Our target is a thioredoxin from Liquorilactobacillus: MSKVKEISDTNFQEEISQGVNLIDFNAVWCPPCQMMKPILAHLSENPEFATVGFKSLDVDHSPAIAQQLQIQGIPTFILTKDGKIVDRITGFIPEPALAQRIKQYL

Our starting binder is a nanobody: QVQLQESGGGLVQAGGSLRLSCKASGITFSKYIMTWYRQAPGKERELVALIYTSGYVLTVDSVKGRFTISRDNVQNTVYLEMNNLKPEDTAVYYCNAANLRARVNYWGQGTQVTVSS

Modelled complex:
């Protein structure tokens, strides 16, 4: 069962405040974003990443945070640790590569 | 006026091959990510393969090795070469053109592919 949580402008700061979080900035109509969804779902169910918050933010419904973080291409993945941005990945990324990026901040 | 016109669908026996085409007009084709989707009866539309403006390709696992997407920027056409077709590939296949910077996309009307056992 996927553990990816949908978040928005209204709860973004609270959702990233603690621990390691991976936030997928995406749009429903975006084909590379759609290719990433099963990858994130699979990673969210991997016990190795049980402490990681997997989050999804739709940039069309939550434009304020996307603009504030200067999200200019989608998908974009933001990694946070205890409320601070520690990494940014723009574009499609294969699952093994994404897993390795997340591990760097655990 | 933007138009995407799919063609090449039809009835084929399992193990057979089809080549789908989608001709675009009304867009600067070379600026668009081109994607094939399919929708089987009673199921949600699903992405099959996409090709970036650079020619970089992504294909879903269920058709990997059997389906090949390609594009011809001179003819403003994207193709889907479908080989070793299976009954579960039966669906309406849709062409999609997306420009992520401009935040727009367009859909074709679809072409039926039916694979008999």
């Amino acid at each position: 069962m996927s553990k990816v949580k949908e978040i928005s402008d209204t709860n973004f700061q609270e959702e990233i405040s603690q621990g390691v979080n991976l936030i997928d900035f995406n749009a429903v109509w975006c084909p590379p974003c759609q290719m990433m969804k099963p990858i994130l779902a699979h990673l969210s169910e991997n016990p190795e990443f049980a402490t990681v918050g997997f989050k999804s933010l739709d940039v069309d419904h939550s434009p304020a945070i996307a603009q504030q973080l200067q999200i200019q291409g989608i998908p974009t993945f933001i990694l946070t640790k205890d409320g601070k941005i520690v990494d940014r990945i723009t574009g499609f990324i294969p699952e093994p590569a994404l897993a390795q990026r997340i591990k760097q901040y655990l | 006026q933007v138009q995407l016109q799919e063609s090449g669908g039809g009835l084929v026996q399992a193990g057979g091959s089809l080549r789908l085409s989608c001709k675009a007009s009304g867009i600067t084709f070379s600026k668009y990510i081109m994607t094939w989707y399919r929708q089987a009866p009673g199921k949600e539309r699903e992405l099959v393969a996409l090709i970036y403006t650079s020619g970089y390709v992504l294909t879903v696992d269920s058709v990997k090795g059997r389906f090949t997407i390609s594009r011809d920027n001179v003819q403003n056409t994207v193709y889907l070469e479908m080989n070793n077709l299976k009954p579960e590939d039966t669906a309406v296949y849709y062409c999609n053109a997306a420009n992520l910077r401009a935040r727009v996309n367009y859909w074709g009307q679809g072409t039926q592919v039916t694979v008999s056992s």

The site centers on the target's Trp29, Cys30, Pro31 and Pro32, with Gln34 and Met35 further along the helix and loops carrying Gln72 to Pro75 and Phe92 nearby. The nanobody brings all three binding loops, CDR1, CDR2 and CDR3, plus some framework. Numbering runs sequentially along each chain, without an antibody scheme.

Every structure and effect here comes from computed models, and nothing is measured. Each design changes the best one so far, which we call the template.

We begin with L50F/L58V/N96A/A98F. Predicted affinity for the target: much worse. In the template, CDR2's Leu50 rests on the target's Pro31 and Pro32, and its Leu58 on Met35 and Phe92, while CDR3's Asn96 and Ala98 lie by Pro31. The variant cannot be placed reliably. Two new rings near the same prolines may crowd each other, but no single change is isolated.

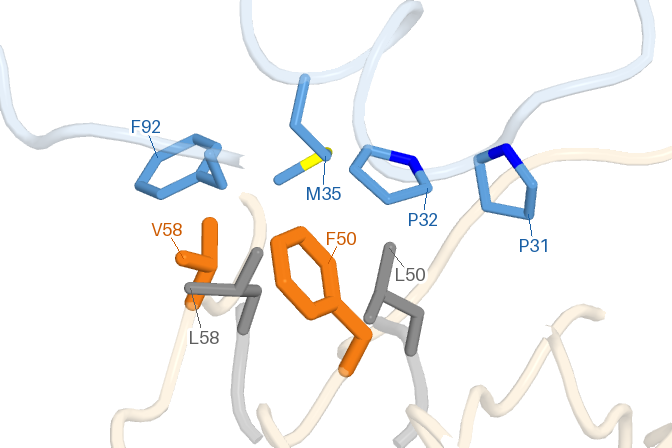
L50F and L58V near the target's Pro31, Pro32, Met35 and Phe92, with old side chains gray, new ones orange and target residues blue. Each close-up shows one of several predicted models, with close polar atoms joined by dashes; the discussion ignores those that don't recur across predictions.

Variant L58N/A98F/L100Y/N105L gives a predicted gain in affinity. In CDR3, Ala98 touched only the target's Pro31, whereas Phe98 also reaches Trp29, Cys30, Pro32 and Ile74. Tyr100 keeps the leucine's contact with Trp29 but trades Cys30 and Pro32 for the target's Val59 and Gln72 to Ile74. Leu105 adds Pro31 to its Trp29 contact, and Asn58 keeps the old leucine's partners. Broader coverage of a nonpolar surface plausibly helps, though the credit is shared. This becomes the template.

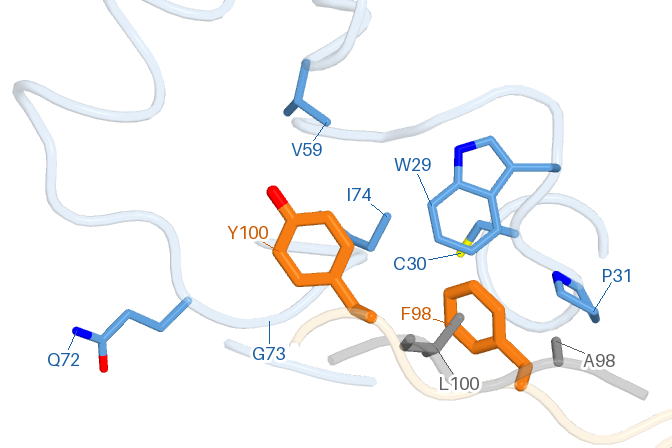
L100Y and A98F among the target's Trp29, Pro31, Gln72 and Ile74.

With L50I/Y100V, predicted binding goes down sharply, and no dependable complex emerges. The binder's Leu50 covered the target's prolines, and its Tyr100 stretched from Trp29 to Ile74. Isoleucine and valine both branch close to the backbone, and valine is far shorter than tyrosine, so shape or reach could be responsible.

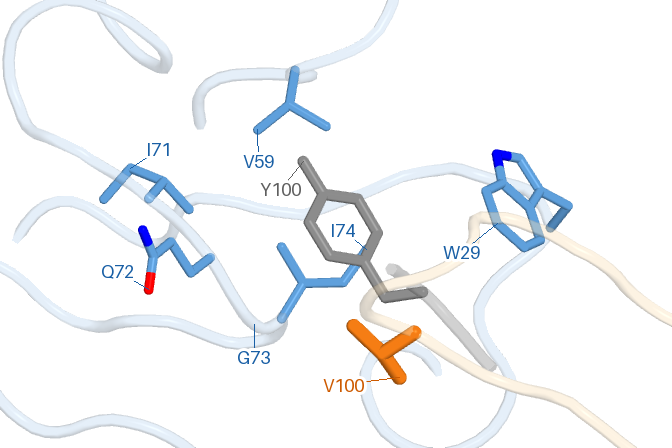
Y100V, laid onto the earlier design's pose, by the target's Trp29, Gln72 and Ile74.

Next is Y52F/Y56F, and predicted affinity worsens greatly. Each CDR2 change removes just a hydroxyl. Both rings still touch the target's Phe92, and ring 52 still touches Pro32, although the binder's Leu50 slips from Pro31 toward Met35. These contacts don't explain so large a drop.

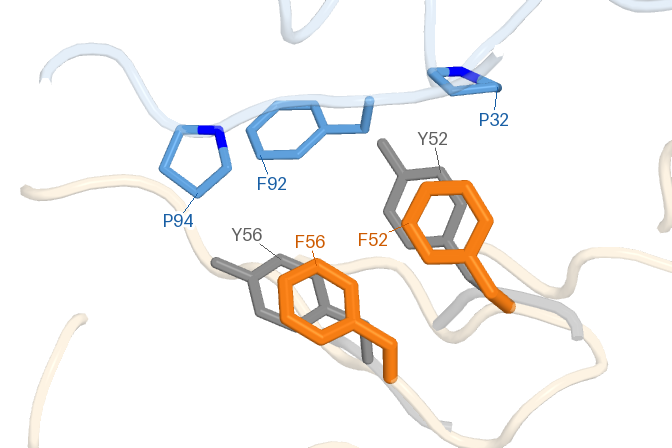
Y52F and Y56F beside the target's Pro32, Phe92 and Pro94.

Variant N58F/F98L brings a large predicted loss, and the model cannot settle on a complex. A ring replaces the binder's small Asn58 beside the target's Met35 and Phe92, while the ring spanning Trp29 to Pro32 and Ile74 becomes leucine. Either crowding or lost coverage could account for it.

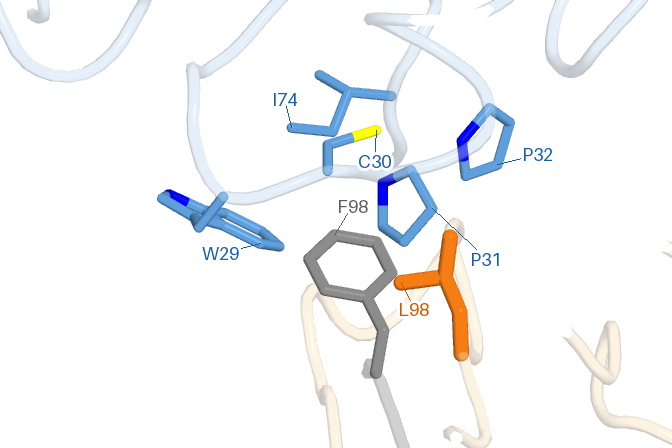
F98L against the target's Trp29, Pro31, Pro32 and Ile74.

With F98A alone, predicted binding falls steeply, and the binder has no reliable placement. A methyl group presumably cannot fill the space between the target's Trp29, prolines and Ile74. The starting design had alanine here too, so the other changes we carried forward seem to depend on this ring.

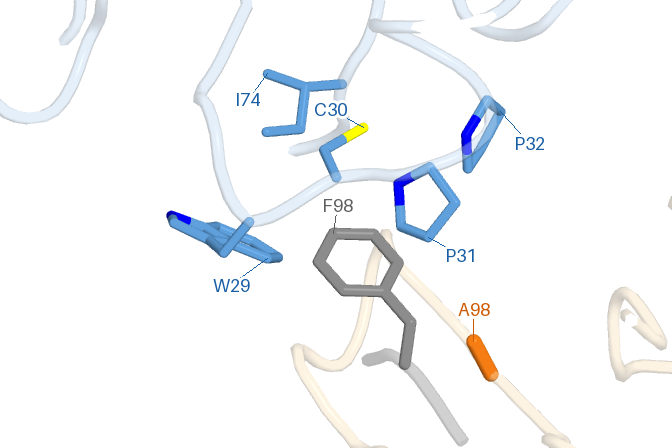
F98A by the target's Trp29, Pro31, Pro32 and Ile74.

Now Y52W, and predicted affinity improves. Tyrosine at this CDR2 position touched the target's Pro32 and Phe92. Tryptophan keeps both and extends to Pro75 and Gly91, while framework Tyr37 picks up Pro31. The broader indole probably suits this patch because proline rings and glycine's exposed backbone offer good surfaces for an aromatic face. Trp52 joins the template.

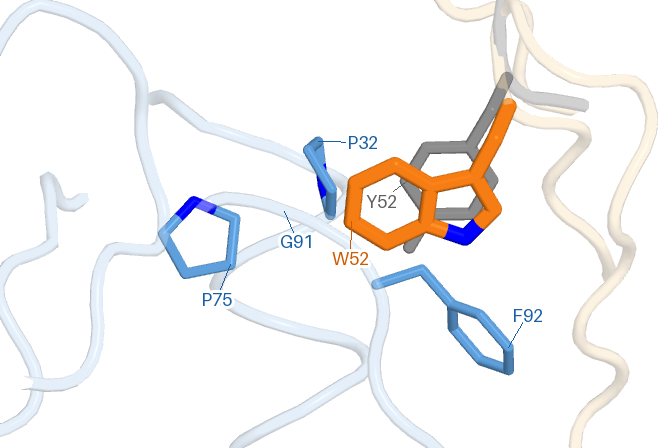
Y52W among the target's Pro32, Pro75, Gly91 and Phe92.

For I33T/N58Y/F98I/Y100I, the prediction is a heavy loss, with no trustworthy complex. CDR1's Ile33, which touched the target's Pro32, becomes smaller and more polar, and Asn58 grows beside the target's Met35. Both CDR3 rings become isoleucine, which is hydrophobic but may lack the breadth to bridge Trp29 and Ile74.

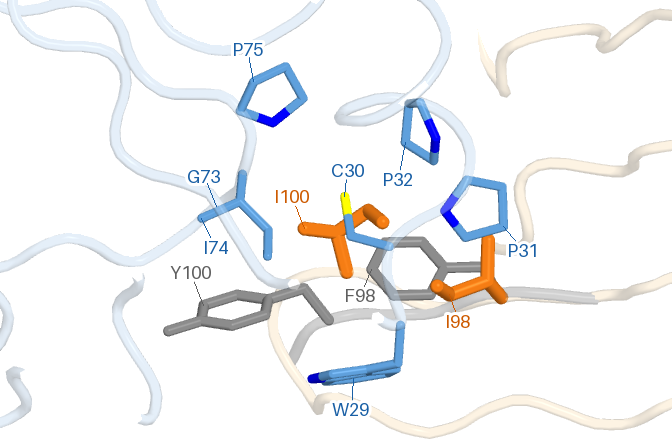
Y100I and F98I, laid onto the earlier design's pose, near the target's Trp29, Pro32 and Ile74.

With T35N/W52Y/N99Y/Y100H, predicted binding goes far down. His100 makes a backbone-to-backbone hydrogen bond with the target's Ile74, and the binder's Arg103 exchanges its salt bridge with Asp60 for bonds to the backbone of Ile71 and Gln72. But Tyr100's broad contact is gone, Phe98 loses Ile74, and Tyr52 no longer reaches Pro75 or Gly91. The binder's position 35 keeps touching Pro31, and 99 still has no stable partner. The new hydrogen bonds apparently cannot repay the lost surface.

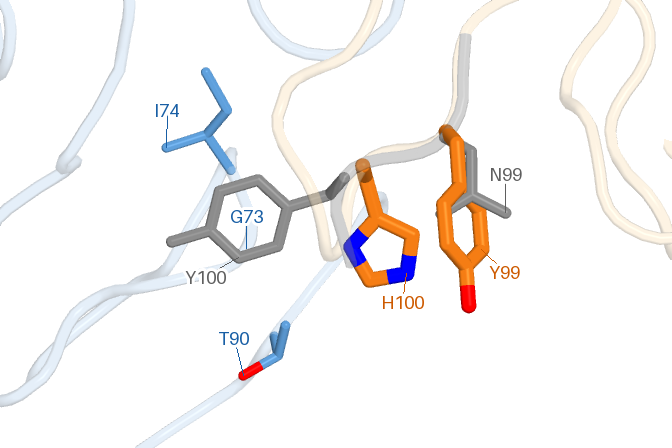
Y100H and N99Y near the target's Gly73, Ile74 and Thr90, with the old binder laid onto the new pose.

Then comes L105F. Predicted affinity: much worse. Leucine in this CDR3 spot touched the target's Trp29 and Pro31, whereas phenylalanine keeps only Trp29. The binder's Tyr100 also loses Trp29 and Gln72, suggesting that the bulkier ring disturbs the fit of the loop.

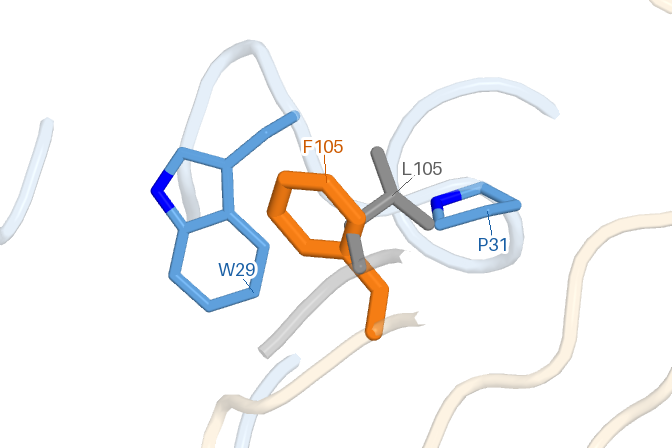
L105F beside the target's Trp29 and Pro31.

Variant W52D/Y100L shows a large predicted loss and cannot be positioned with confidence. Aspartate puts a short, charged group where the binder's indole covered the target's Pro32, Pro75, Gly91 and Phe92, likely a poor match. Returning to Leu100 also removes the ring that reached Gln72 to Ile74.

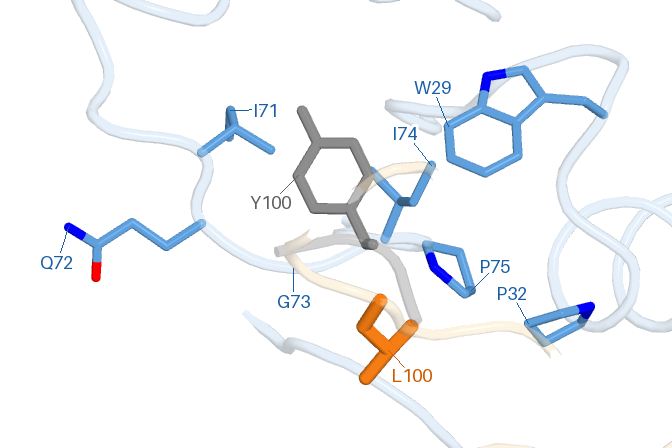
Y100L, laid onto the earlier design's pose, near the target's Trp29, Gln72 and Ile74.

With N58G/Y100I, predicted binding goes down. Gly58 only grazes the target's Met35, which asparagine contacted, and Ile100 keeps Gly73 and Ile74 but loses Trp29, Val59 and Gln72. Elsewhere in the binder, Trp52 lets go of Pro75, Phe98 of Ile74, and Arg103 of Asp60. The smaller side chains seem to loosen the wider interface.

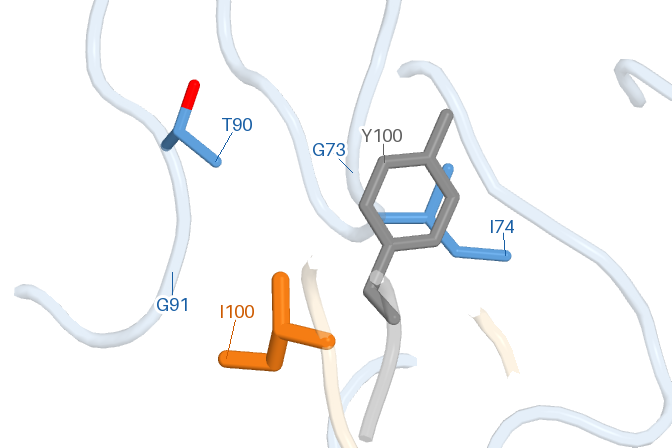
Y100I by the target's Gly73, Ile74 and Gly91, with the old binder laid onto the new pose.

We turn to L50S/W52V, where predicted affinity worsens sharply and the placement becomes uncertain. Both CDR2 residues lay against the target's Pro32, with Leu50 also on Pro31 and Trp52 reaching Phe92. A small polar serine and a short valine probably leave much of that surface uncovered.

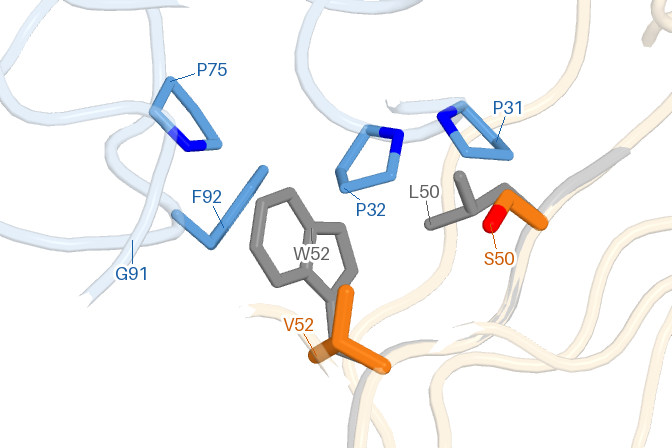
W52V and L50S, laid onto the earlier design's pose, near the target's Pro31, Pro32 and Phe92.

Variant N96I/F98L/R101M/L105G yields a large predicted loss, without a credible complex. Asn96 only brushed the target's Pro31, but the other CDR3 changes remove Phe98's ring, Arg101's hydrogen-bonding group at the Gln72 backbone, and Leu105's cover over Trp29 and Pro31. We cannot separate their effects.

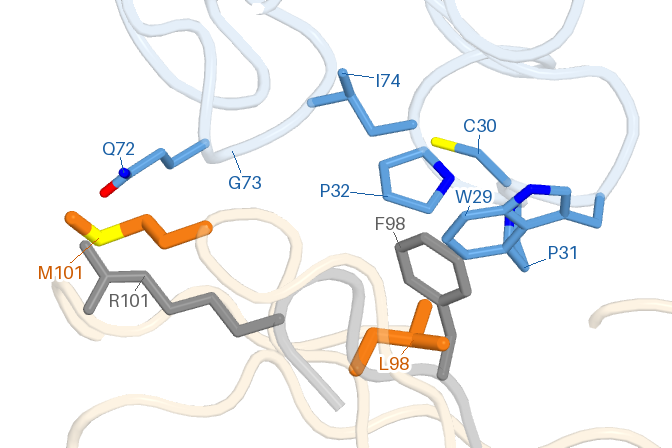
F98L and R101M near the target's Trp29, Pro31, Gln72 and Ile74.

With Y56E/A102L, predicted binding goes up. Glu56 in CDR2 touches the target's Phe92, as tyrosine did, and CDR3's position 102 has no consistent partner before or after. The binder's Arg103 even loses its salt bridge with the target's Asp60. The contacts don't explain the gain, and neither change can claim it alone. Both enter the template.

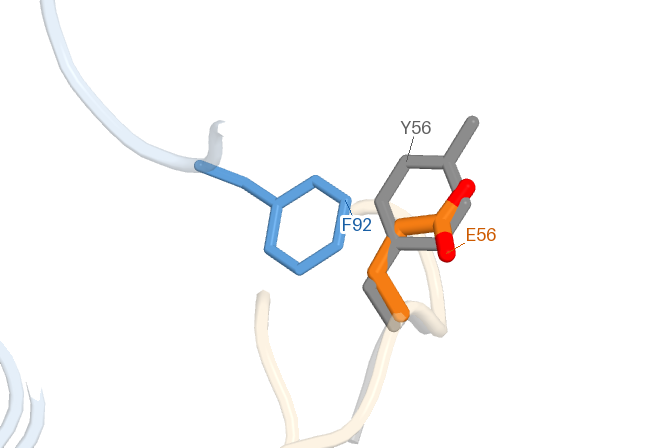
Y56E beside the target's Phe92.

Next, L50A. Predicted affinity: far worse. Leucine covered the target's Pro31 and Pro32, while alanine touches Met35 instead. In the framework, Leu47 moves from Pro31 to Gln34, and Tyr37 loses its hydrogen bond to Gln34. The binder's Asn58 picks up Phe92, but on balance Leu50 appears to keep the nanobody seated over the prolines.

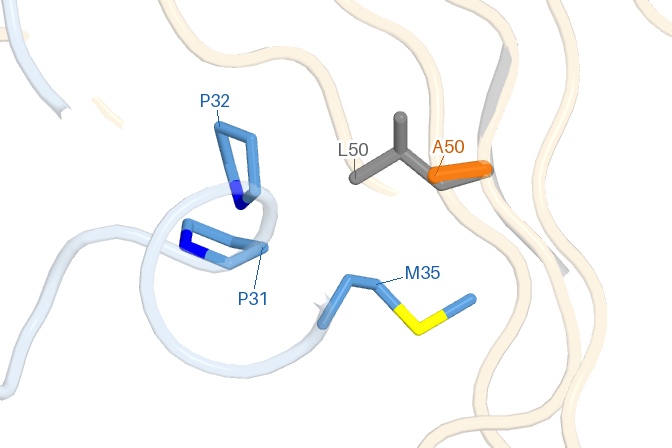
L50A near the target's Pro31, Pro32 and Met35.

Variant F98M gives a steep predicted loss, and the complex is no longer well defined. Methionine is hydrophobic and fairly large, but also narrow and flexible. The space the binder's Phe98 filled, against the target's Trp29 to Pro32 and Ile74, seems to call for a flat, rigid ring.

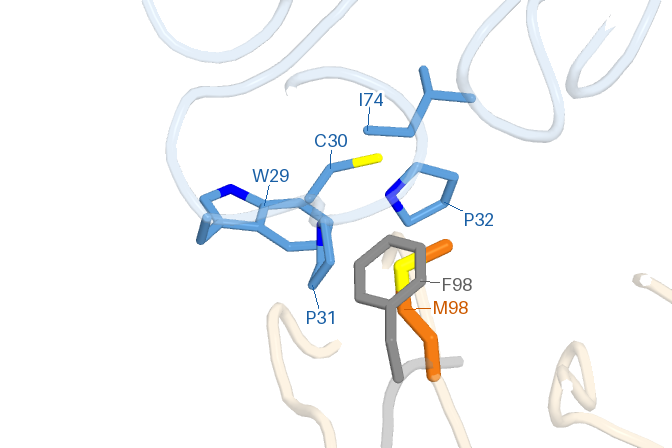
F98M against the target's Trp29, Pro31, Pro32 and Ile74.

With L50V/W52Y/R101K/R103K, predicted binding drops a long way, with no reliable arrangement of the chains. Each change looks conservative. Yet both CDR2 side chains shrink over the target's prolines, and lysine may not reproduce Arg101's hydrogen bond to the target's Gln72. The binder's Arg103 was only skimming Trp29.

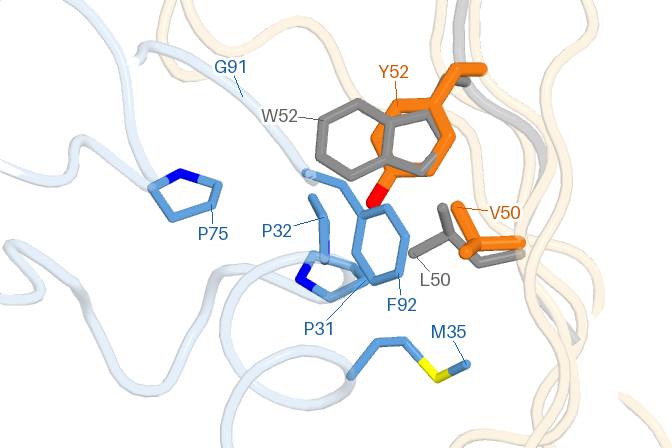
W52Y and L50V by the target's Pro31, Pro32, Pro75 and Phe92.

Now T59V/N96Y/F98L/Y100E, and predicted affinity is much worse, with the placement unresolved. The binder's Thr59 and Asn96 made only glancing contact with the target's Met35 and Pro31, respectively. Losing both CDR3 rings is the likelier cause, especially with a charge introduced near the target's Trp29 and Ile74.

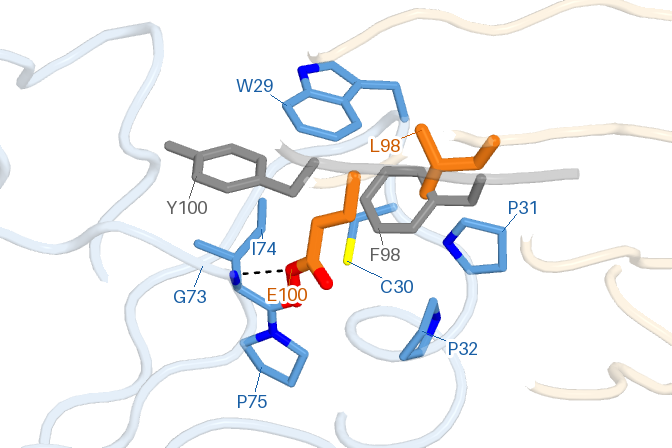
Y100E and F98L among the target's Trp29, Pro31, Pro32 and Ile74.

The best design overall is therefore the template carrying W52Y's reverse, Y52W, together with Y56E/L58N/A98F/L100Y/A102L/N105L. It has a confidently modelled interface and is predicted to bind far better than the start.

Here is its sequence: QVQLQESGGGLVQAGGSLRLSCKASGITFSKYIMTWYRQAPGKERELVALIWTSGEVNTVDSVKGRFTISRDNVQNTVYLEMNNLKPEDTAVYYCNAFNYRLRVLYWGQGTQVTVSS

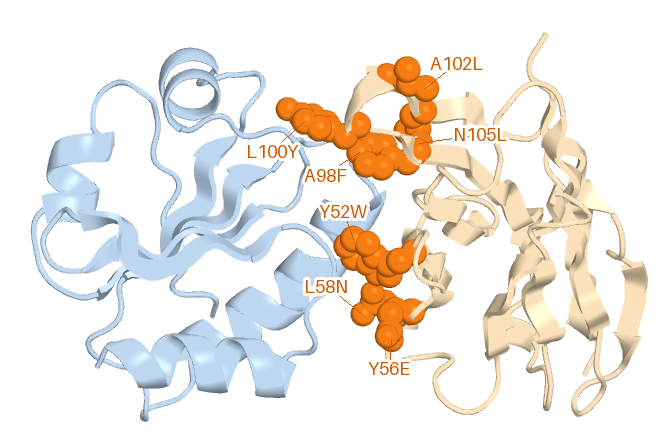
The whole final complex, target pale blue and binder pale orange, with side chains that differ from the start as orange spheres.

So what does this target want? The predictions favor close, nonpolar coverage of its Trp29, Pro31 and Pro32, extending to the neighboring loops. On the binder, single changes support phenylalanine at 98, tryptophan at 52 to reach Pro75, Gly91 and Phe92, leucine over alanine at 50, and leucine over phenylalanine at 105. Tyrosine at 100, bridging Trp29 and Gln72 to Ile74, is also favored, though it was never changed alone.

Around that core, the binder's Ile33, Thr35 and Leu47 help cover the prolines, and Tyr37 and Arg101 hydrogen-bond to the target's Gln34 and Gln72. Polar side chains are accepted at 56 and 58, and the salt bridge to the target's Asp60 appears dispensable.

The predictions argue against shrinking the binder's rings at 52, 98 and 100, adding bulk at 105, or giving up broad contact for a few hydrogen bonds. They also warn against treating hydrophobic residues as interchangeable: on this surface, shape seems to matter as much as chemistry.